Interviewer: The target is the large ribosomal subunit protein uL30, from the Terrabacteria group: MSETQAGTLRITLVRSTIGRPADQGRTVASLGLRKLHSSVERPDNPSIRGMVTKIRHLLEVEELPAVAQPKTKRGAKKTDGAVRSDA

The starting binder is a nanobody, numbered sequentially along its chain: QVQLVETGGGLVQAGGSLRLSCAASGSTSSIRRYGWFRQAPGKEREFVATISWSGYMTYYADSVKGRFTISRDNGKNMVYLQMHSLKPEDTAIYYCAADSSYVIGPYGSYAYWGQGTQVTVSS

Here is the predicted structure of the unmutated complex.
């Protein structure tokens, strides 16, 4: 069973990769970001989190929490205006 | 150290409009997002809106979506909350908040908070 299907990240590229080490541009491309100020949605799992963390200075990210899916997907609690930034 | 000062609160009739401002000062270069929160008497503080440092990403609580607009002025370290179609249930102390998180949205703790400004909506 997948242990990483909890949620989704919406990832926006907010700074250019020009003039930066090439591996950062490859990471941007691997996330599916093709141009400045574009956004993608990716699963929230350790692999995606690792790529995001590596290039976080180029990104702005929204955490879209998993809504409990069954017929009760909306059972996920909203957290008091908080985002999981303590990681 | 970041200091946040809210202004623009007041008394307004239902259906009216108000614009809140938040001035940020101090070590503001590390700020990556701003937020507005509110707290009504006897209730827990609740999220209202957030904007990323770039201004490209905004997020709103469902209760204010379509009525409130968060914006910022890059050159002046100012964040605004334009409120339209105000309702009595919008009555609260409104707080500006900020931190260094590149993750935008209702989650997480904001590191810096203003003193708040009172908004009272009469019916």
């Amino acid at each position: 069973m997948s242990e990483t299907q909890a949620g989704t990240l919406r990832i926006t590229l907010v700074r250019s990769t020009i003039g930066r080490p090439a591996d950062q541009g490859r990471t941007v491309a691997s996330l599916g970001l093709r141009k400045l100020h574009s956004s993608v949605e990716r699963p929230d799992n350790p692999s995606i989190r690792g790529m995001v963390t590596k290039i976080r200075h180029l990104l702005e990210v929204e955490e879209l929490p998993a809504v409990a899916q069954p017929k009760t997907k909306r059972g996920a609690k909203k957290t008091d205006g908080a985002v999981r930034s303590d990681a | 150290q970041v200091q946040l000062v809210e202004t623009g609160g007041g008394l307004v009739q239902a259906g009216g409009s108000l614009r809140l401002s938040c001035a940020a000062s101090g070590s503001t270069s590390s700020i990556r997002r701003y937020g507005w929160f509110r707290q009504a008497p006897g209730k827990e503080r609740e999220f209202v809106a957030t904007i990323s440092w770039s201004g490209y990403m905004t997020y709103y609580a469902d209760s204010v979506k379509g009525r409130f607009t968060i914006s910022r002025d890059n050159g002046k370290n100012m964040v605004y909350l334009q409120m339209h179609s105000l309702k009595p249930e919008d009555t609260a102390i409104y707080y500006c908040a900020a931190d260094s998180s590149y993750v935008i949205g209702p989650y997480g703790s904001y590191a810096y908070w203003g003193q708040g400004t009172q908004v009272t909506v009469s019916s």

Where do they meet?

Designer: Mainly along the target's strand from L59 to E63. The binder's CDR1 bonds to the L59 backbone, CDR2 gathers around E60, and CDR3 pairs with the V61 backbone while reaching a helix at V52 and R56. Every structure and binding outcome here is computed, not measured.

Interviewer: Taking each trial against the working design, the best so far, is the binder edit V103→Y a gain, a loss or neutral?

Designer: A predicted loss. Valine in CDR3 packs against the target's V61 and E63, while the tyrosine variant has no reliable pose. The ring may not fit this arrangement.

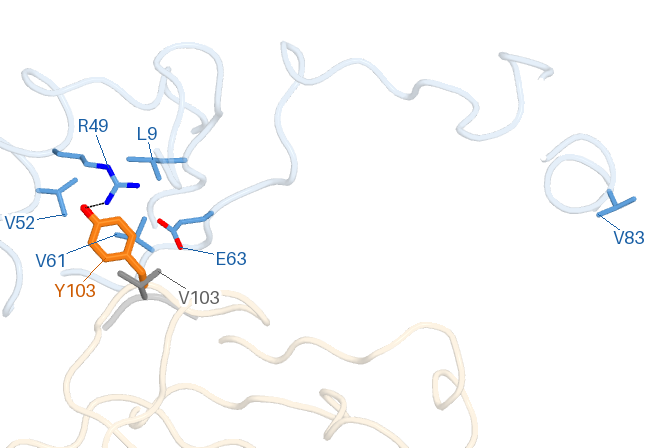
V103→Y near the target's R49, V61 and E63, with the old side chain gray, the new orange and target residues blue. Here and below, any dashes link polar atoms that lie close in one sampled model; the text goes by what most predictions agree on, which may be fewer bonds.

Interviewer: Is P106→S harmful or helpful?

Designer: Neither, apparently, in the prediction. The pose shifts, but neither side chain at this CDR3 position keeps steady contact with the target. Proline stays.

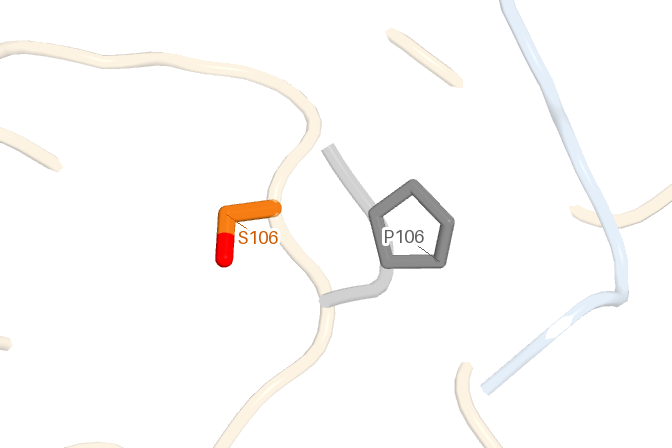
P106→S, with the old binder laid onto the new pose and no target residue close enough to draw.

Interviewer: Is Y56→M together with P106→S likely to strengthen binding?

Designer: Yes, that is the prediction, and both enter the working design. In CDR2, tyrosine packs on and hydrogen-bonds to the target's H37. Flexible methionine gives up the bond but packs against both H37 and T12 in a shifted pose. Since serine alone is neutral and still has no steady contact, methionine probably drives the gain.

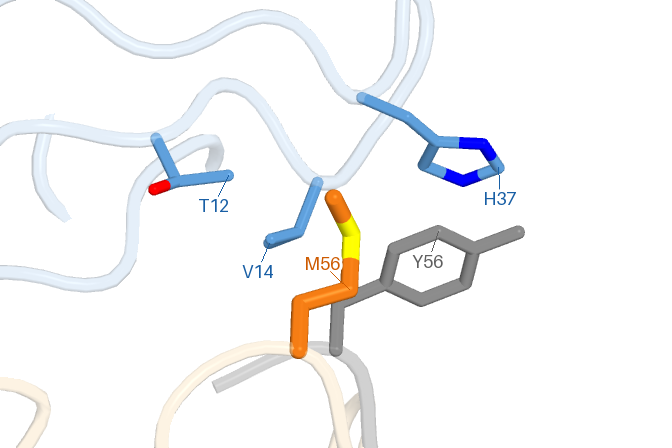
Y56→M near the target's T12, V14 and H37.

Interviewer: How would you label S54→N?

Designer: A large predicted loss. This CDR2 serine rests on the target's V14 and hydrogen-bonds to E60 through both backbone and side chain. Asparagine gives no dependable pose, perhaps because its amide cannot match that geometry.

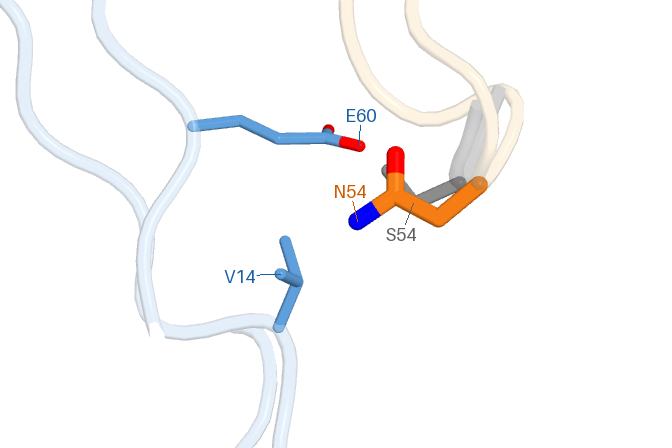
S54→N laid onto the earlier pose, near the target's V14 and E60.

Interviewer: Does S54→Y with M57→Q hurt or help?

Designer: It hurts badly in the model, leaving the placement uncertain. Besides replacing that serine with a bulky ring, it puts a polar amide where CDR2's methionine packs on the target's R10, E60, V61 and E62. Either edit could be responsible.

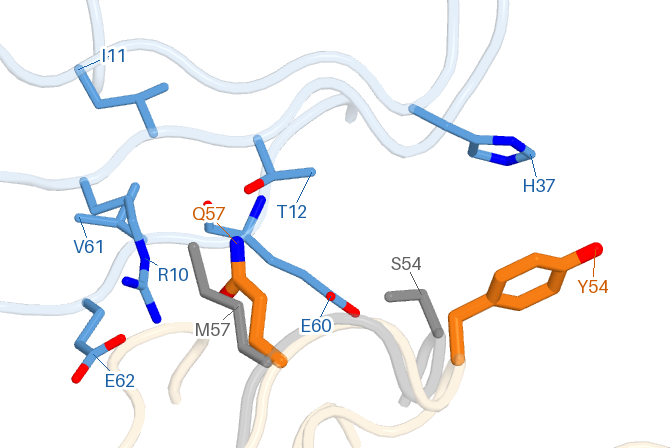
S54→Y and M57→Q laid onto the earlier pose, near the target's R10, T12 and E60 to E62.

Interviewer: Should Y59→W strengthen binding?

Designer: No, it is predicted to weaken it. Both rings at this CDR2 position lie against the target's E62, though the pose moves. The contacts don't explain the decline.

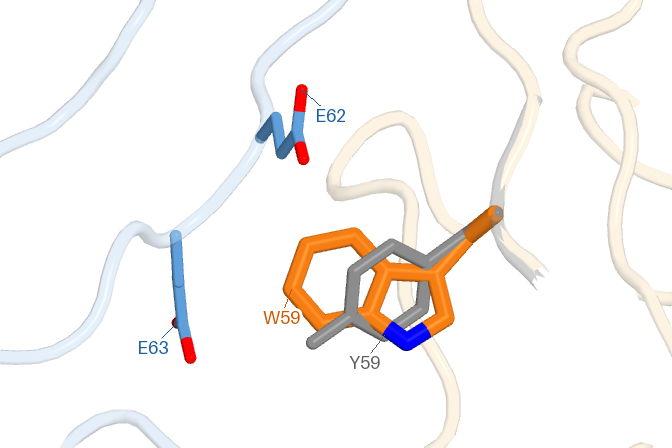
Y59→W near the target's E62 and E63, with the old binder laid onto the new pose.

Interviewer: Gain, loss or neutral for S54→G?

Designer: A large computed loss, with no convincing pose. Glycine removes the hydroxyl that bonds to the target's E60. With smaller and larger replacements both faring poorly, serine's particular size and chemistry seem to matter.

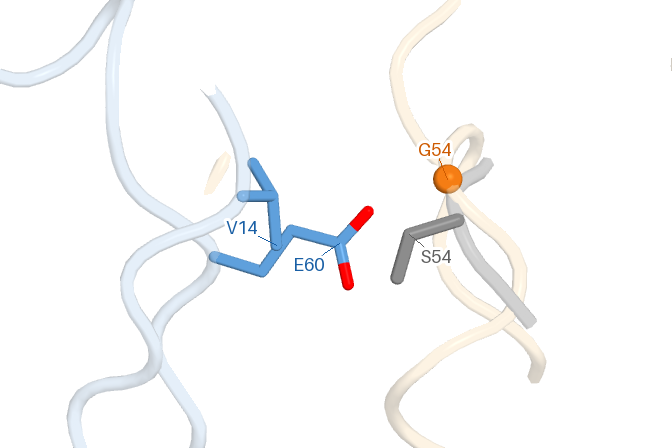
S54→G near the target's V14 and E60.

Interviewer: Is S52→G with I104→L harmful or helpful?

Designer: Very harmful, the prediction suggests, and no pose is trustworthy. S52 in CDR2 packs on and hydrogen-bonds to the target's E60, while I104 in CDR3 bonds backbone to backbone with V61. Either anchor may be disturbed.

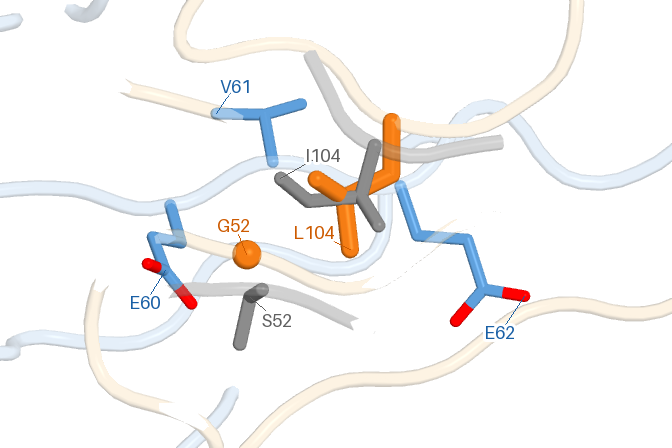
S52→G and I104→L near the target's E60, V61 and E62.

Interviewer: Is I104→T likely to tighten binding?

Designer: No, it is expected to weaken it greatly, and the binder has no settled placement. Threonine could still make the backbone bond to the target's V61, so isoleucine's larger hydrophobic side chain may help position the loop.

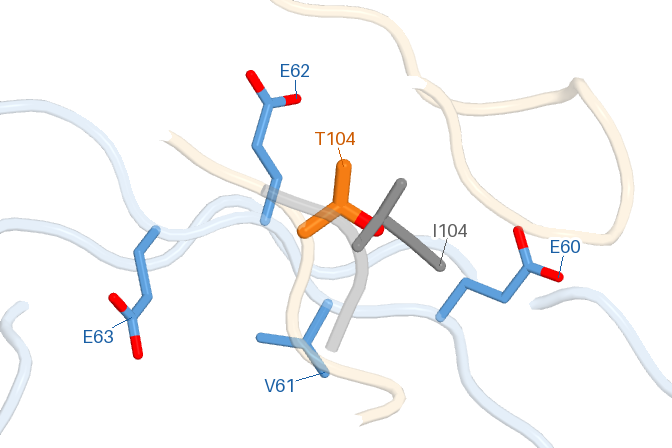
I104→T near the target's E60 to E63.

Interviewer: What label does S52→R get?

Designer: A large predicted loss, without a reliable pose. Arginine might seem to suit the target's acidic E60, but it is probably too long to replace serine's close hydrogen bond.

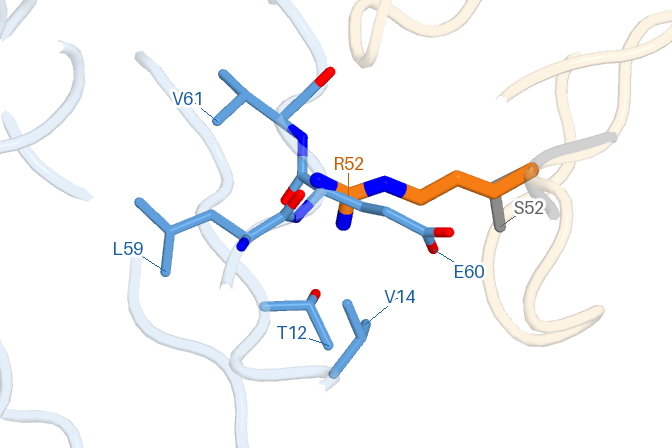
S52→R laid onto the earlier pose, near the target's T12, V14 and E60.

Interviewer: Does R32→D harm or help?

Designer: It does severe harm in the model, leaving the pose unresolved. This CDR1 arginine sits near the target's R15, a like charge, but also hydrogen-bonds to the L59 backbone. Aspartate cannot donate that bond, which plausibly outweighs any relief from repulsion.

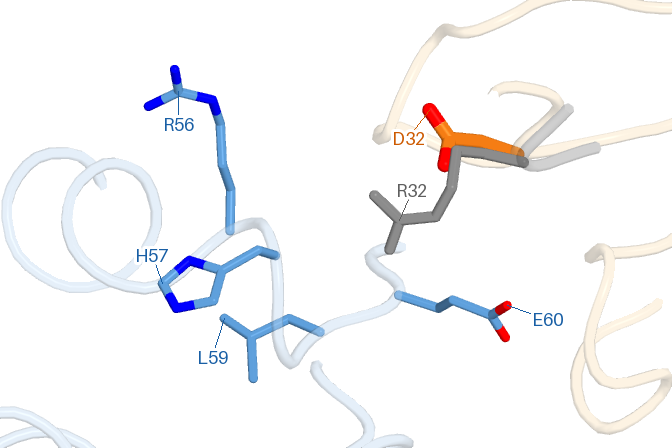
R32→D laid onto the earlier pose, near the target's R56, L59 and E60.

Interviewer: Is V103→Y likely to strengthen the current working design?

Designer: Yes, in this prediction, and it is kept. Valine here packs only on the target's E63. Tyrosine packs on R49, V61 and E63 and hydrogen-bonds to R49, although the binder's Y102 loses its packing on V61 as the pose shifts. The same edit loses ground before M56 and S106 are present, so they may set up a pose that accommodates the ring.

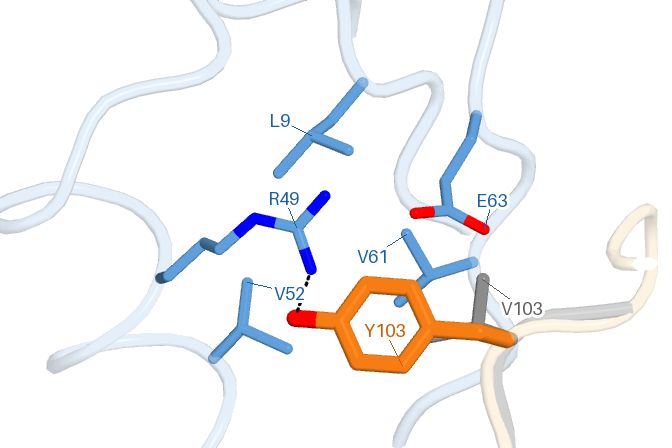
V103→Y near the target's R49, V61 and E63, with the old binder laid onto the new pose.

Interviewer: Is S52→L a gain, a loss or neutral?

Designer: A large modelled loss, with no credible placement. Leucine adds bulk and cannot replace serine's hydrogen bond to the target's E60. Every replacement tried here lacks that small hydroxyl.

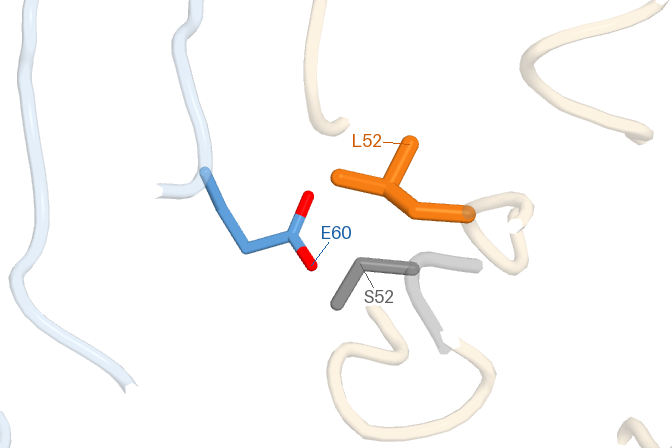
S52→L near the target's E60.

Interviewer: Is M57→I harmful or helpful?

Designer: Very helpful, by prediction, and it joins the working design. Methionine packs on the target's E60, V61 and E62, while isoleucine keeps only E60 and E62 in a shifted pose. The contacts don't explain such a gain, though a stiffer, branched side chain might steady CDR2.

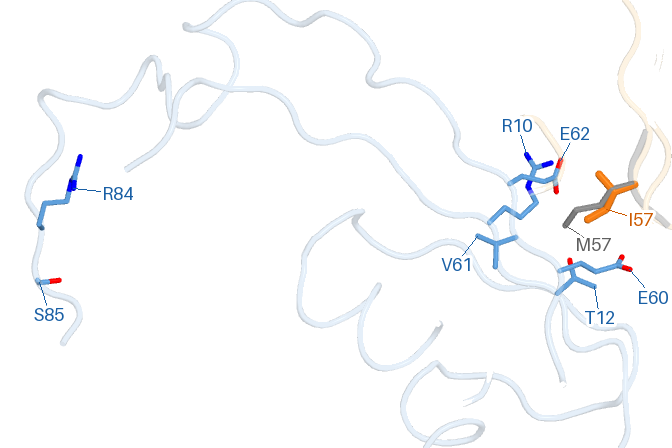
M57→I near the target's R10, T12 and E60 to E62.

Interviewer: Would I57→V with Y103→K strengthen binding?

Designer: No, the model points to much weaker binding and an uncertain pose. Valine trims the side chain lying on the target's E60 and E62. Lysine removes the ring against R49, V61 and E63 and could repel R49. Their effects can't be separated.

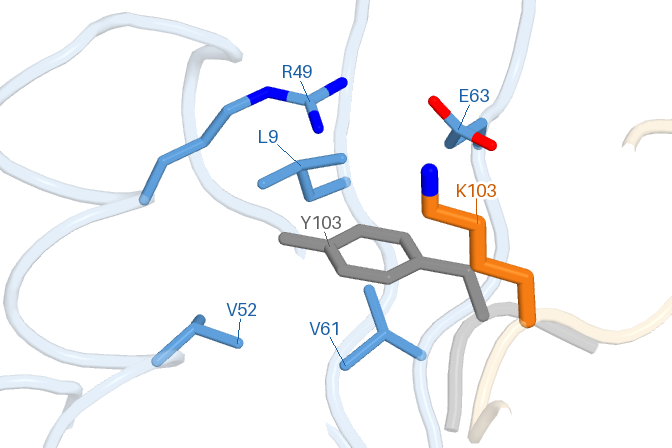
Y103→K laid onto the earlier pose, near the target's R49, V61 and E63.

Interviewer: How would you label M56→Y with S106→V?

Designer: A large predicted loss, with no firm pose. Methionine packs on the target's T12 and H37, whereas serine only grazes E63. Restoring tyrosine may no longer suit the shifted interface, but valine could also be responsible.

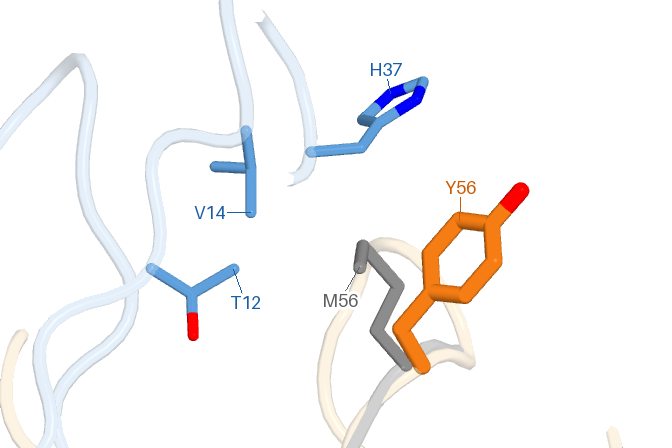
M56→Y laid onto the earlier pose, near the target's T12, V14 and H37.

Interviewer: Does Y102→R hurt or help?

Designer: It is predicted to hurt greatly, and the placement becomes unreliable. This CDR3 tyrosine packs on the target's V52 and R56 while its backbone bonds to V61. Arginine probably sacrifices the ring's packing and brings a like charge near R56.

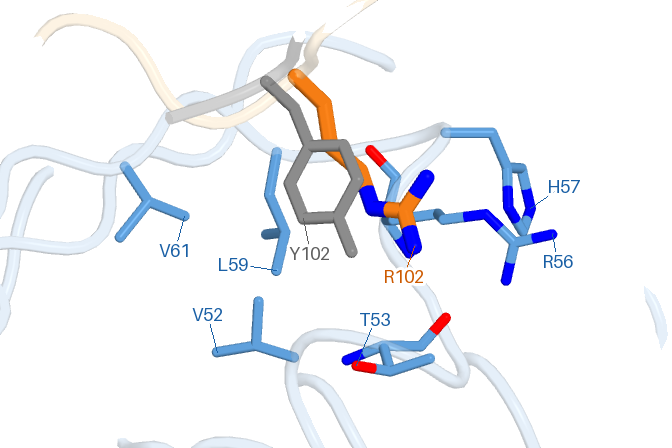
Y102→R laid onto the earlier pose, near the target's V52, R56 and V61.

Interviewer: Which design comes out best overall?

Designer: The one carrying Y56→M, M57→I, V103→Y and P106→S, which is predicted to bind far better than the start, with a confidently modelled interface: QVQLVETGGGLVQAGGSLRLSCAASGSTSSIRRYGWFRQAPGKEREFVATISWSGMITYYADSVKGRFTISRDNGKNMVYLQMHSLKPEDTAIYYCAADSSYYIGSYGSYAYWGQGTQVTVSS

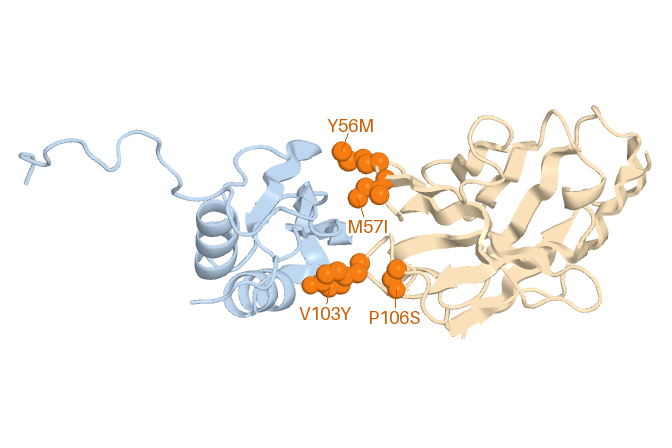
The final complex, with the target pale blue, the binder pale orange and side chains that differ from the start as orange spheres.

Interviewer: What does this target want from a binder?

Designer: The predictions favor small hydroxyls at binder positions 52 and 54, bonding to the target's E60, and arginine at 32, bonding to the R56 and L59 backbone. Binder Y102 and I104 pair with the V61 backbone, with an aromatic ring preferred at 102 and a branched hydrophobic side chain at 104.

Around those anchors, they favor methionine at binder position 56 against T12 and H37, isoleucine at 57 against E60 and E62, and tyrosine at 59 against E62. Tyrosine at 103 covers R49, V61 and E63, but helps only in the design already carrying M56 and S106.

They argue against replacing either serine at E60, enlarging the ring at 59, making 104 polar, or choosing a charge just because an opposite one lies nearby.